# A minibinder against a DUF6875 domain-containing protein

Our target is a DUF6875 domain-containing protein from Streptosporangiaceae.

Target sequence: MIRHPDRDDLVLFEMGDLGLTPPPEAAGHLPVLRTVREWMGDYLCRPLPELGRRGAVCPYTSTSMDKGRTFLAVRPGHPADPEEVVHSVRPYREWFMRLAPAGEALSIYTTLMILFPDARREDLPAIDAAQAALKASYVSEGLMIGEFHPGPPDKPGLWNPDLRPLSSPVAMLVIRRMVATDFPFLRDDDDHVRSYLSWFGDEVPSHLRESVRAAAESLS

Starting binder: MTEEEKKFKPVLIYLAIMIAFPEGEVEDLGKYFKKETLKELLKFLKKNKKKYPNQLDIVKYYFK

In silico complex, binder last:
Amino acid sequence: MIRHPDRDDLVLFEMGDLGLTPPPEAAGHLPVLRTVREWMGDYLCRPLPELGRRGAVCPYTSTSMDKGRTFLAVRPGHPADPEEVVHSVRPYREWFMRLAPAGEALSIYTTLMILFPDARREDLPAIDAAQAALKASYVSEGLMIGEFHPGPPDKPGLWNPDLRPLSSPVAMLVIRRMVATDFPFLRDDDDHVRSYLSWFGDEVPSHLRESVRAAAESLS
Amino acid sequence: MTEEEKKFKPVLIYLAIMIAFPEGEVEDLGKYFKKETLKELLKFLKKNKKKYPNQLDIVKYYFK
């Protein structure tokens, strides 16, 4: 467990905190924290051989957990108002950048998962709206913030009735560093494309190279 | 889900995972899906590129 240097009320739990001797701050949250750990193991770390995918769903999650780079925050209450969600999440961006400095090899494995265990189905649009409102300030720093929850995904082209890639048992906002394969999430906004190019330039996956070059040429 | 989308459901699921959690090589599509199916999918993606721009990028690259 780590405590925010300036906010005594803000803590991050680590995988080691979910064992036999949890810190007192975790005791009231252990069921939800362990549910998320199990979901990470059962979904993000699992191959999908029935769909032809031999590697884990997420290529970063297993290393993140093994190297102690997974951090969990718990936000109690109903996240019904997007502006209040944005405000409650705001301290985590700078904290994340201290935990995962640009240019350090392990920073691409560092993840900060902000959990909303009391979120109701009617609250999920506010989490989606908060993610949309936060995205620009994260992308400008070479970061990503994504939403996972049990409800329907709103991301174009990722909707699937049999498998929703951004589905989780607990509603959350997840902070990580941007990687070169993030272009699909960035391509529709000129400022996001500018940030992506400043971080990766021509070092992009081959199947994205044509589209990245076309987007770069269309910048005004 | 449209009837045409249902026709391509297994490959659309695979591509959705590949986009959301990038792993695997584009060359591996031919190991799991028939080339004729991928050619038909390419025509579908071109008609629907606003909905599936990232899937289109992958399948276009496969046929390069």

Every structure and binding effect here is computed rather than measured, and could be mistaken.

## The middle of helix 1

We begin with I to V at position 17, and the binder's predicted interaction with the target about matches the starting design's. Binder I17 rests against target L48, R53, L163 and P165, while the shorter valine only grazes its neighbors. That snug hydrophobic fit seems dispensable. We keep the starting design as the current lead.

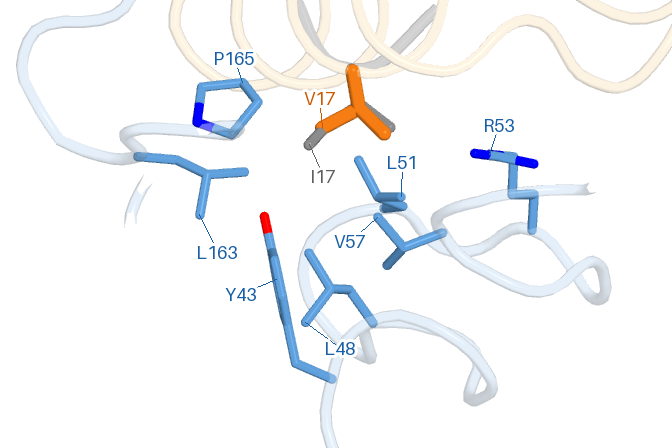
I to V at position 17, with the old side chain gray, the new one orange, and target residues including L48, R53, L163 and P165 blue. In every panel, a dashed line is a polar contact in that particular model; a bond that most other predictions lack is treated as absent in the text.

Round 2 is I to S at position 17, and the predicted call is that binding goes up. Serine trades the isoleucine's broad packing for contact with target L51 and a hydrogen bond to target R53. A small hydroxyl plausibly suits this spot beside an arginine, even though binder E23 loses its salt bridge to that residue. We carry S17 forward.

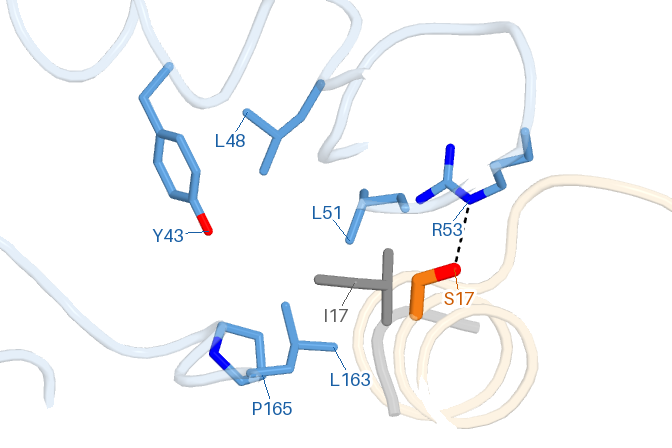
I to S at position 17, with target L48, L51, R53, L163 and P165.

## Around the turn into helix 2

Round 3, E to G at position 23, probably gives a worse binder, by prediction. In the current lead, this loop glutamate lies against target R53. Glycine hardly reaches it, and binder S17 loses its hydrogen bond, so the glutamate may help hold the arginine in place.

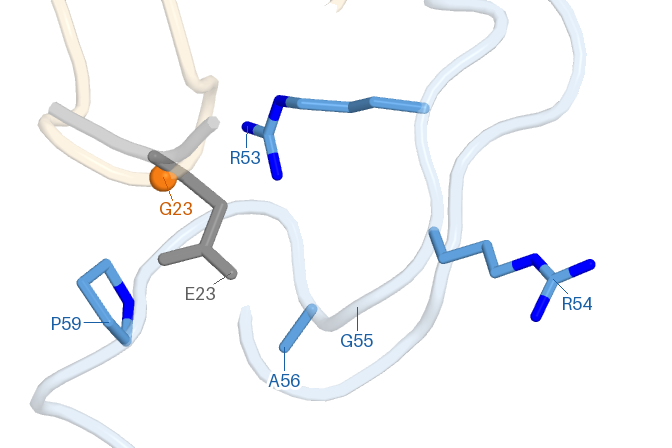
E to G at position 23, with target R53, R54 and P59.

If we change V to I at position 26, in round 4, binding is expected to be comparable. Both side chains sit against target H207 from helix 2, and the extra carbon finds no new partner. We stay with valine.

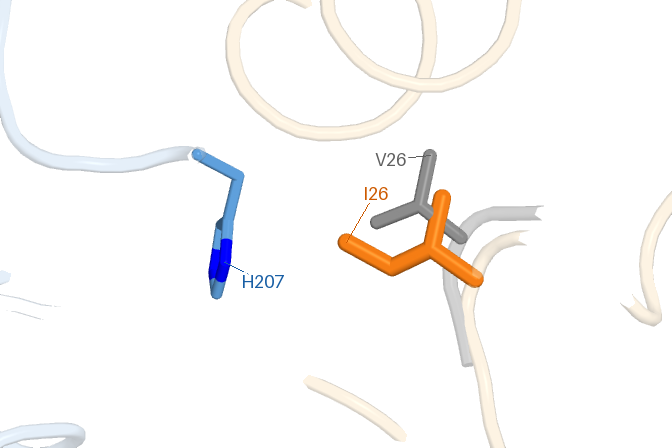
V to I at position 26, with target H207.

With F to M at position 21, round 5 gives a far weaker modelled interaction than the current lead's. Look at what the ring does: from the end of helix 1, it nestles among target L44, V57, C58 and P165. Methionine merely brushes target R53 and T181, and neighboring binder A20 loses its packing too. This hydrophobic pocket appears to need more than a flexible chain.

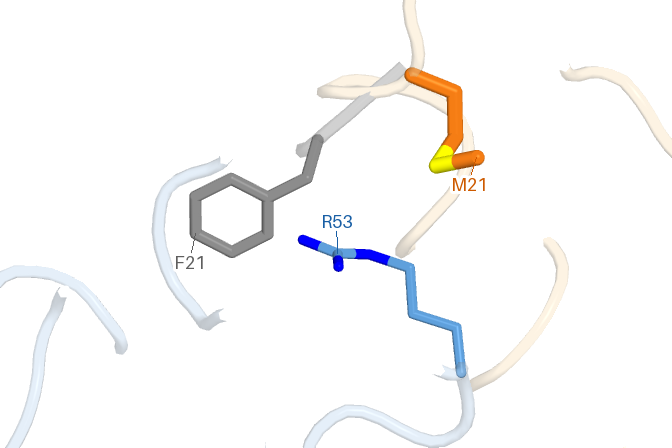
F to M at position 21, with target R53 and the old binder superimposed on the new pose.

For round 6, Y to E at position 32, the predicted call is flat. This helix 2 tyrosine only skims target G52, R53 and R54, and glutamate skims G52 alone. Neither makes a firm contact, which may be why little changes. The tyrosine stays.

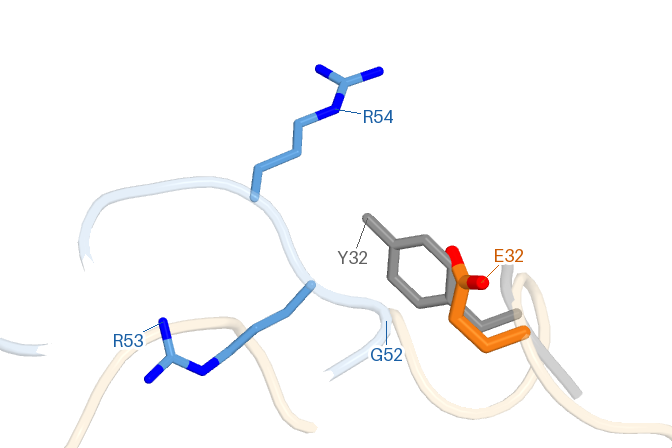
Y to E at position 32, with target G52, R53 and R54.

Round 7, E to F at position 23, is predicted to make a much worse binder. Phenylalanine lies against target R53 just as glutamate does, while binder Y14 loses contact with target G52. Losing a negative charge beside an arginine could matter, but the contacts don't explain so large a drop.

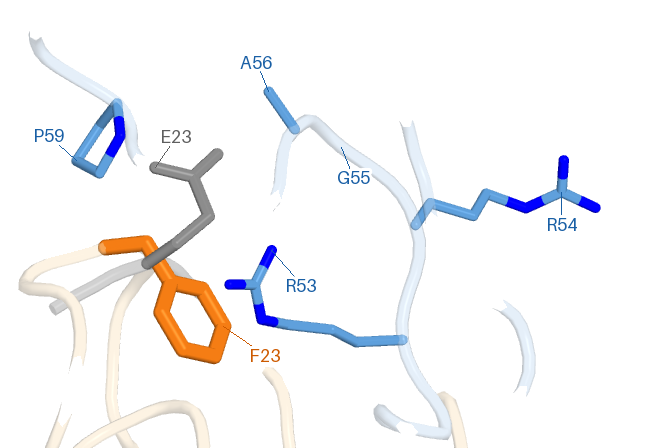
E to F at position 23, with target R53, R54 and P59.

## Near the target's W159 and R53

If we combine Y to D at position 14 with Y to H at position 52, in round 8, predicted binding is far poorer. In the current lead, Y14 on helix 1 covers target G52 and R53, and the binder's loop residue Y52 leans on target W159. The variant cannot be placed reliably on the target, so we have no new contacts to read and cannot blame either edit alone.

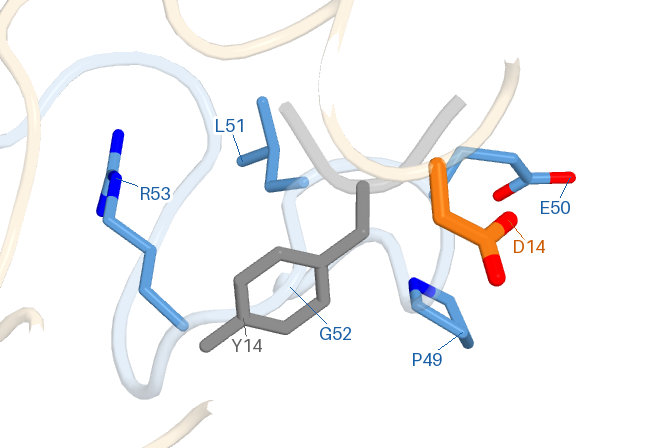
Y to D at position 14, with target L51, G52 and R53.

Round 9 carries M to R at position 1 and Y to D at position 52, and the computed interaction is much weaker than the current lead's. The N-terminal arginine keeps methionine's contact with target P161 and adds a salt bridge to target D162. But both edited positions let go of target W159, and binder K60 loses its salt bridge to target E210. Uncovering the tryptophan may cost more than the new charge pair returns.

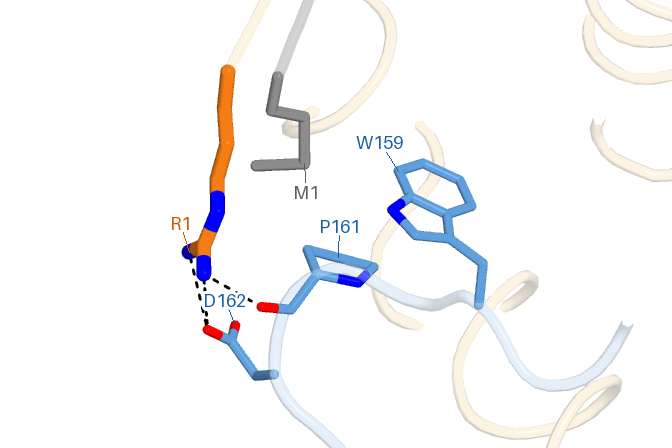
M to R at position 1, with target W159, P161 and D162.

Round 10 pairs E to G at position 23 with Y to D at position 32, and the prediction has binding going up. Glycine again gives up most of the contact with target R53. Aspartate, though, forms a salt bridge to target R54, which tyrosine only skimmed and glutamate missed. Since the glycine edit alone fared worse on the same design, that bridge is the likely source of the gain. Both edits join the current lead.

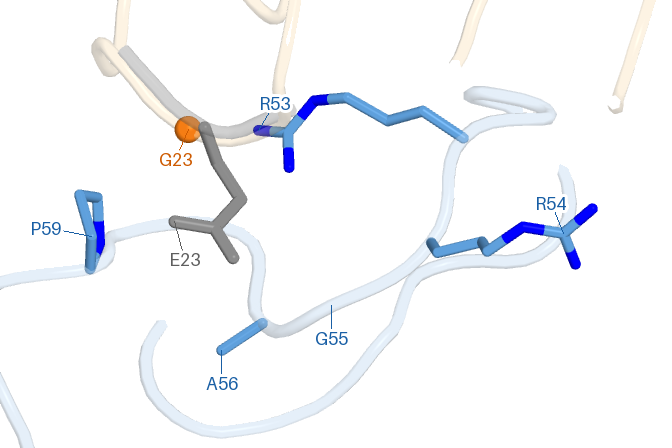
E to G at position 23, with target R53, R54 and P59.

Round 11, S to A at position 17, yields what is probably a much worse binder in the model. Alanine still touches target L51, but it has no hydroxyl to bond with target R53. Set this beside isoleucine and valine, and serine's advantage looks like the hydrogen bond rather than small size alone.

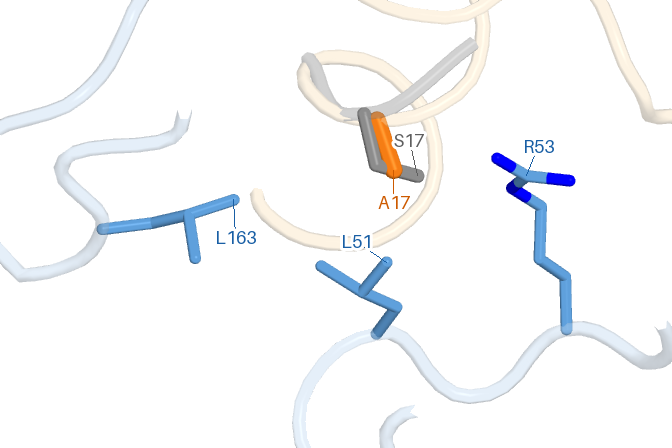
S to A at position 17, with target L51, R53 and L163.

If round 12 makes M to L at position 1 and L to I at position 12, binding is expected to be poorer. Both original side chains rest on target W159. Now binder L1 meets target P161 instead, and I12, on helix 1, just grazes target N160. The pair remains hydrophobic, so shape and reach toward the tryptophan seem to matter.

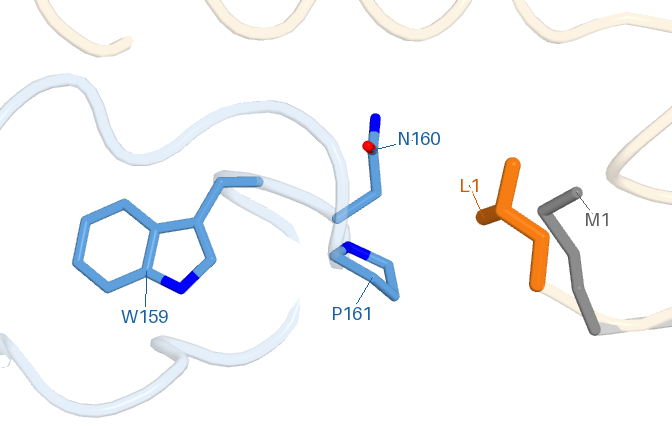
M to L at position 1, with target W159, N160 and P161.

Carrying L to P at position 12 and Y to R at position 14, the round 13 binder has a far weaker predicted interaction than the current lead. Proline still touches target W159, but arginine loses the tyrosine's packing on target G52 and R53. The binder shifts, and its S17 hydrogen bond disappears. Proline could distort helix 1, or the new positive charge could repel target R53; we cannot separate the two.

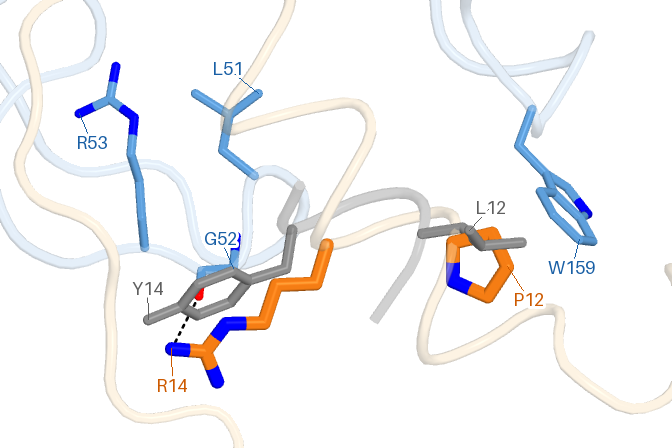
Y to R at position 14 and L to P at position 12, with target L51, G52, R53 and W159.

For round 14, L to H at position 12 with I to M at position 58, the computed call is sharply down. Histidine keeps leucine's contact with target W159 and adds a hydrogen bond. On helix 4, methionine settles against target H207, which isoleucine hardly reached. Binder N54 does lose a hydrogen bond to the backbone of target G157, but these contacts leave the size of the loss unexplained.

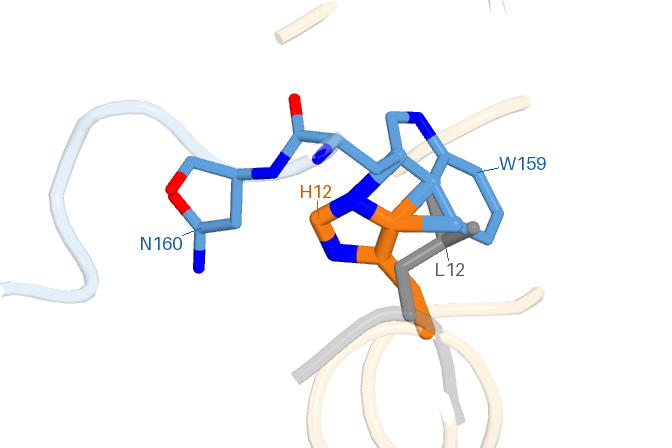
L to H at position 12, with target W159 and N160.

## The turn and its flanking helices

Round 15, P to G at position 22, is predicted to give a better binder. Proline, just past helix 1, presses on target T181, whereas glycine only brushes T181 and P59. Elsewhere, binder Q55 gains a hydrogen bond to the backbone of target L158. A more flexible turn may let the helices seat better. G22 goes into the current lead.

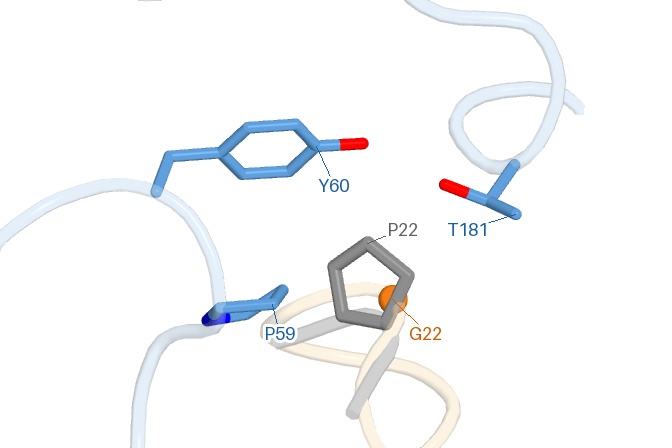
P to G at position 22, with target P59, Y60 and T181.

If we make S to A at position 17 and D to Y at position 32, in round 16, modelled binding is far poorer. The hydrogen bond to target R53 and the salt bridge to target R54 both go, and the tyrosine lies against target G52 and R53 instead. The alanine edit was already costly alone, so we cannot say what the tyrosine adds.

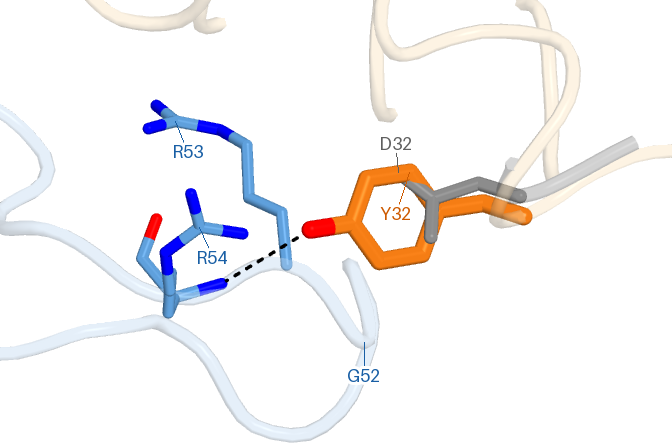
D to Y at position 32, with target G52, R53 and R54.

With I to L at position 19 and K to E at position 31, round 17 has a much weaker predicted interaction than the current lead. On helix 1, isoleucine spans target L158 and P184, but leucine keeps only P184. On helix 2, glutamate turns lysine's packing against target R54 into a salt bridge, while helix 4 loses packing on target R187 and H207. The lost packing may outweigh the bridge, though neither edit is tested alone.

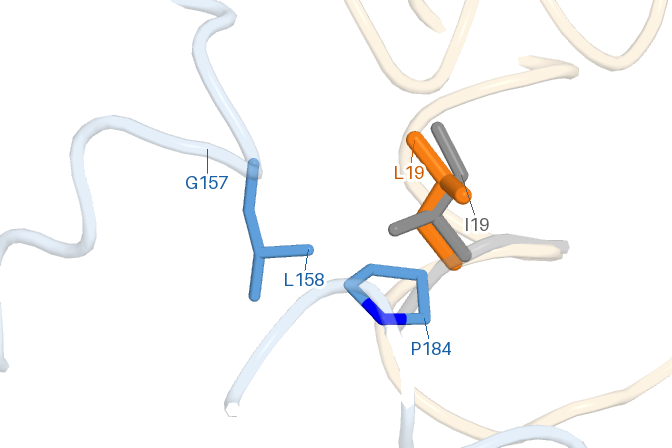
I to L at position 19, with target G157, L158 and P184.

For round 18, D to F at position 28, the predicted call is steeply down. This helix 2 aspartate lies at the edge of target R54, and phenylalanine finds no stable partner. Binder S17, P53 and Q55 also lose contacts. Perhaps the negative charge helps near the arginine, though so light a contact hardly accounts for the drop.

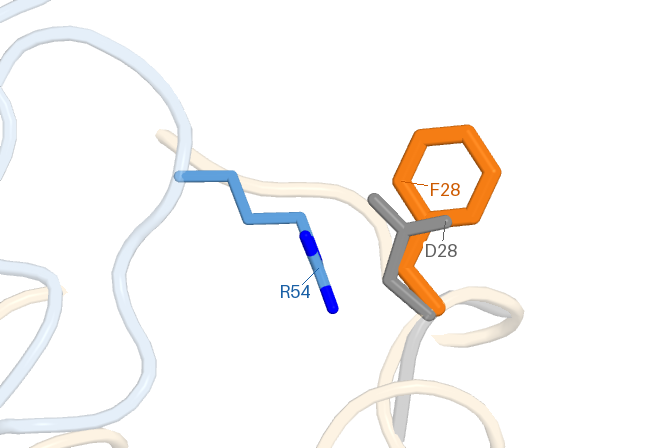
D to F at position 28, with target R54.

## The interface as a whole

Our best design comes from round 15, with I to S at position 17, P to G at position 22, E to G at position 23 and Y to D at position 32. It is predicted to bind far better than the starting design, with a confidently modelled interface.

Final binder: MTEEEKKFKPVLIYLASMIAFGGGEVEDLGKDFKKETLKELLKFLKKNKKKYPNQLDIVKYYFK

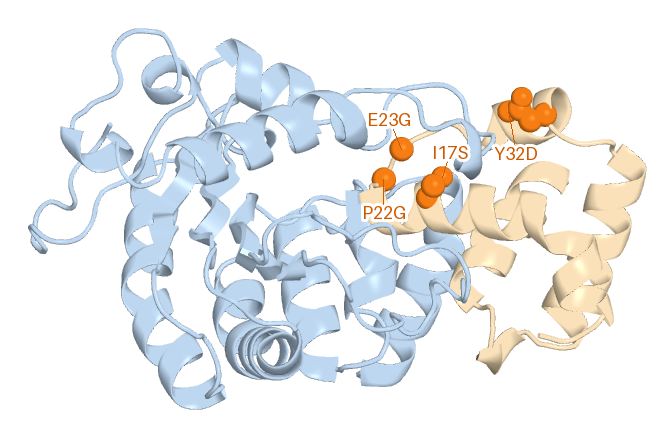
The final complex, with the target pale blue, the binder pale orange, and side chains that differ from the start as orange spheres.

So what does this target want? The predictions favor an aromatic ring at binder position 21, in the pocket of target L44, V57, C58 and P165. They favor polar partners for two target arginines: serine at position 17 for R53, and aspartate at position 32 for R54. Glycine suits position 22, while glycine at 23 is supported only alongside that aspartate.

On the weaker evidence of paired edits, they favor keeping binder M1, L12 and Y52 around target W159, binder Y14 over target G52 and R53, and binder I19 across target L158 and P184. The final model also has salt bridges from binder K9, D57 and K60 to target D162, R187 and E210, respectively, though no round edits those residues.

The predictions argue against alanine at binder position 17, methionine at 21, and phenylalanine at 23 or 28. They also caution against accepting a new salt bridge or hydrogen bond when established contacts are lost along the way.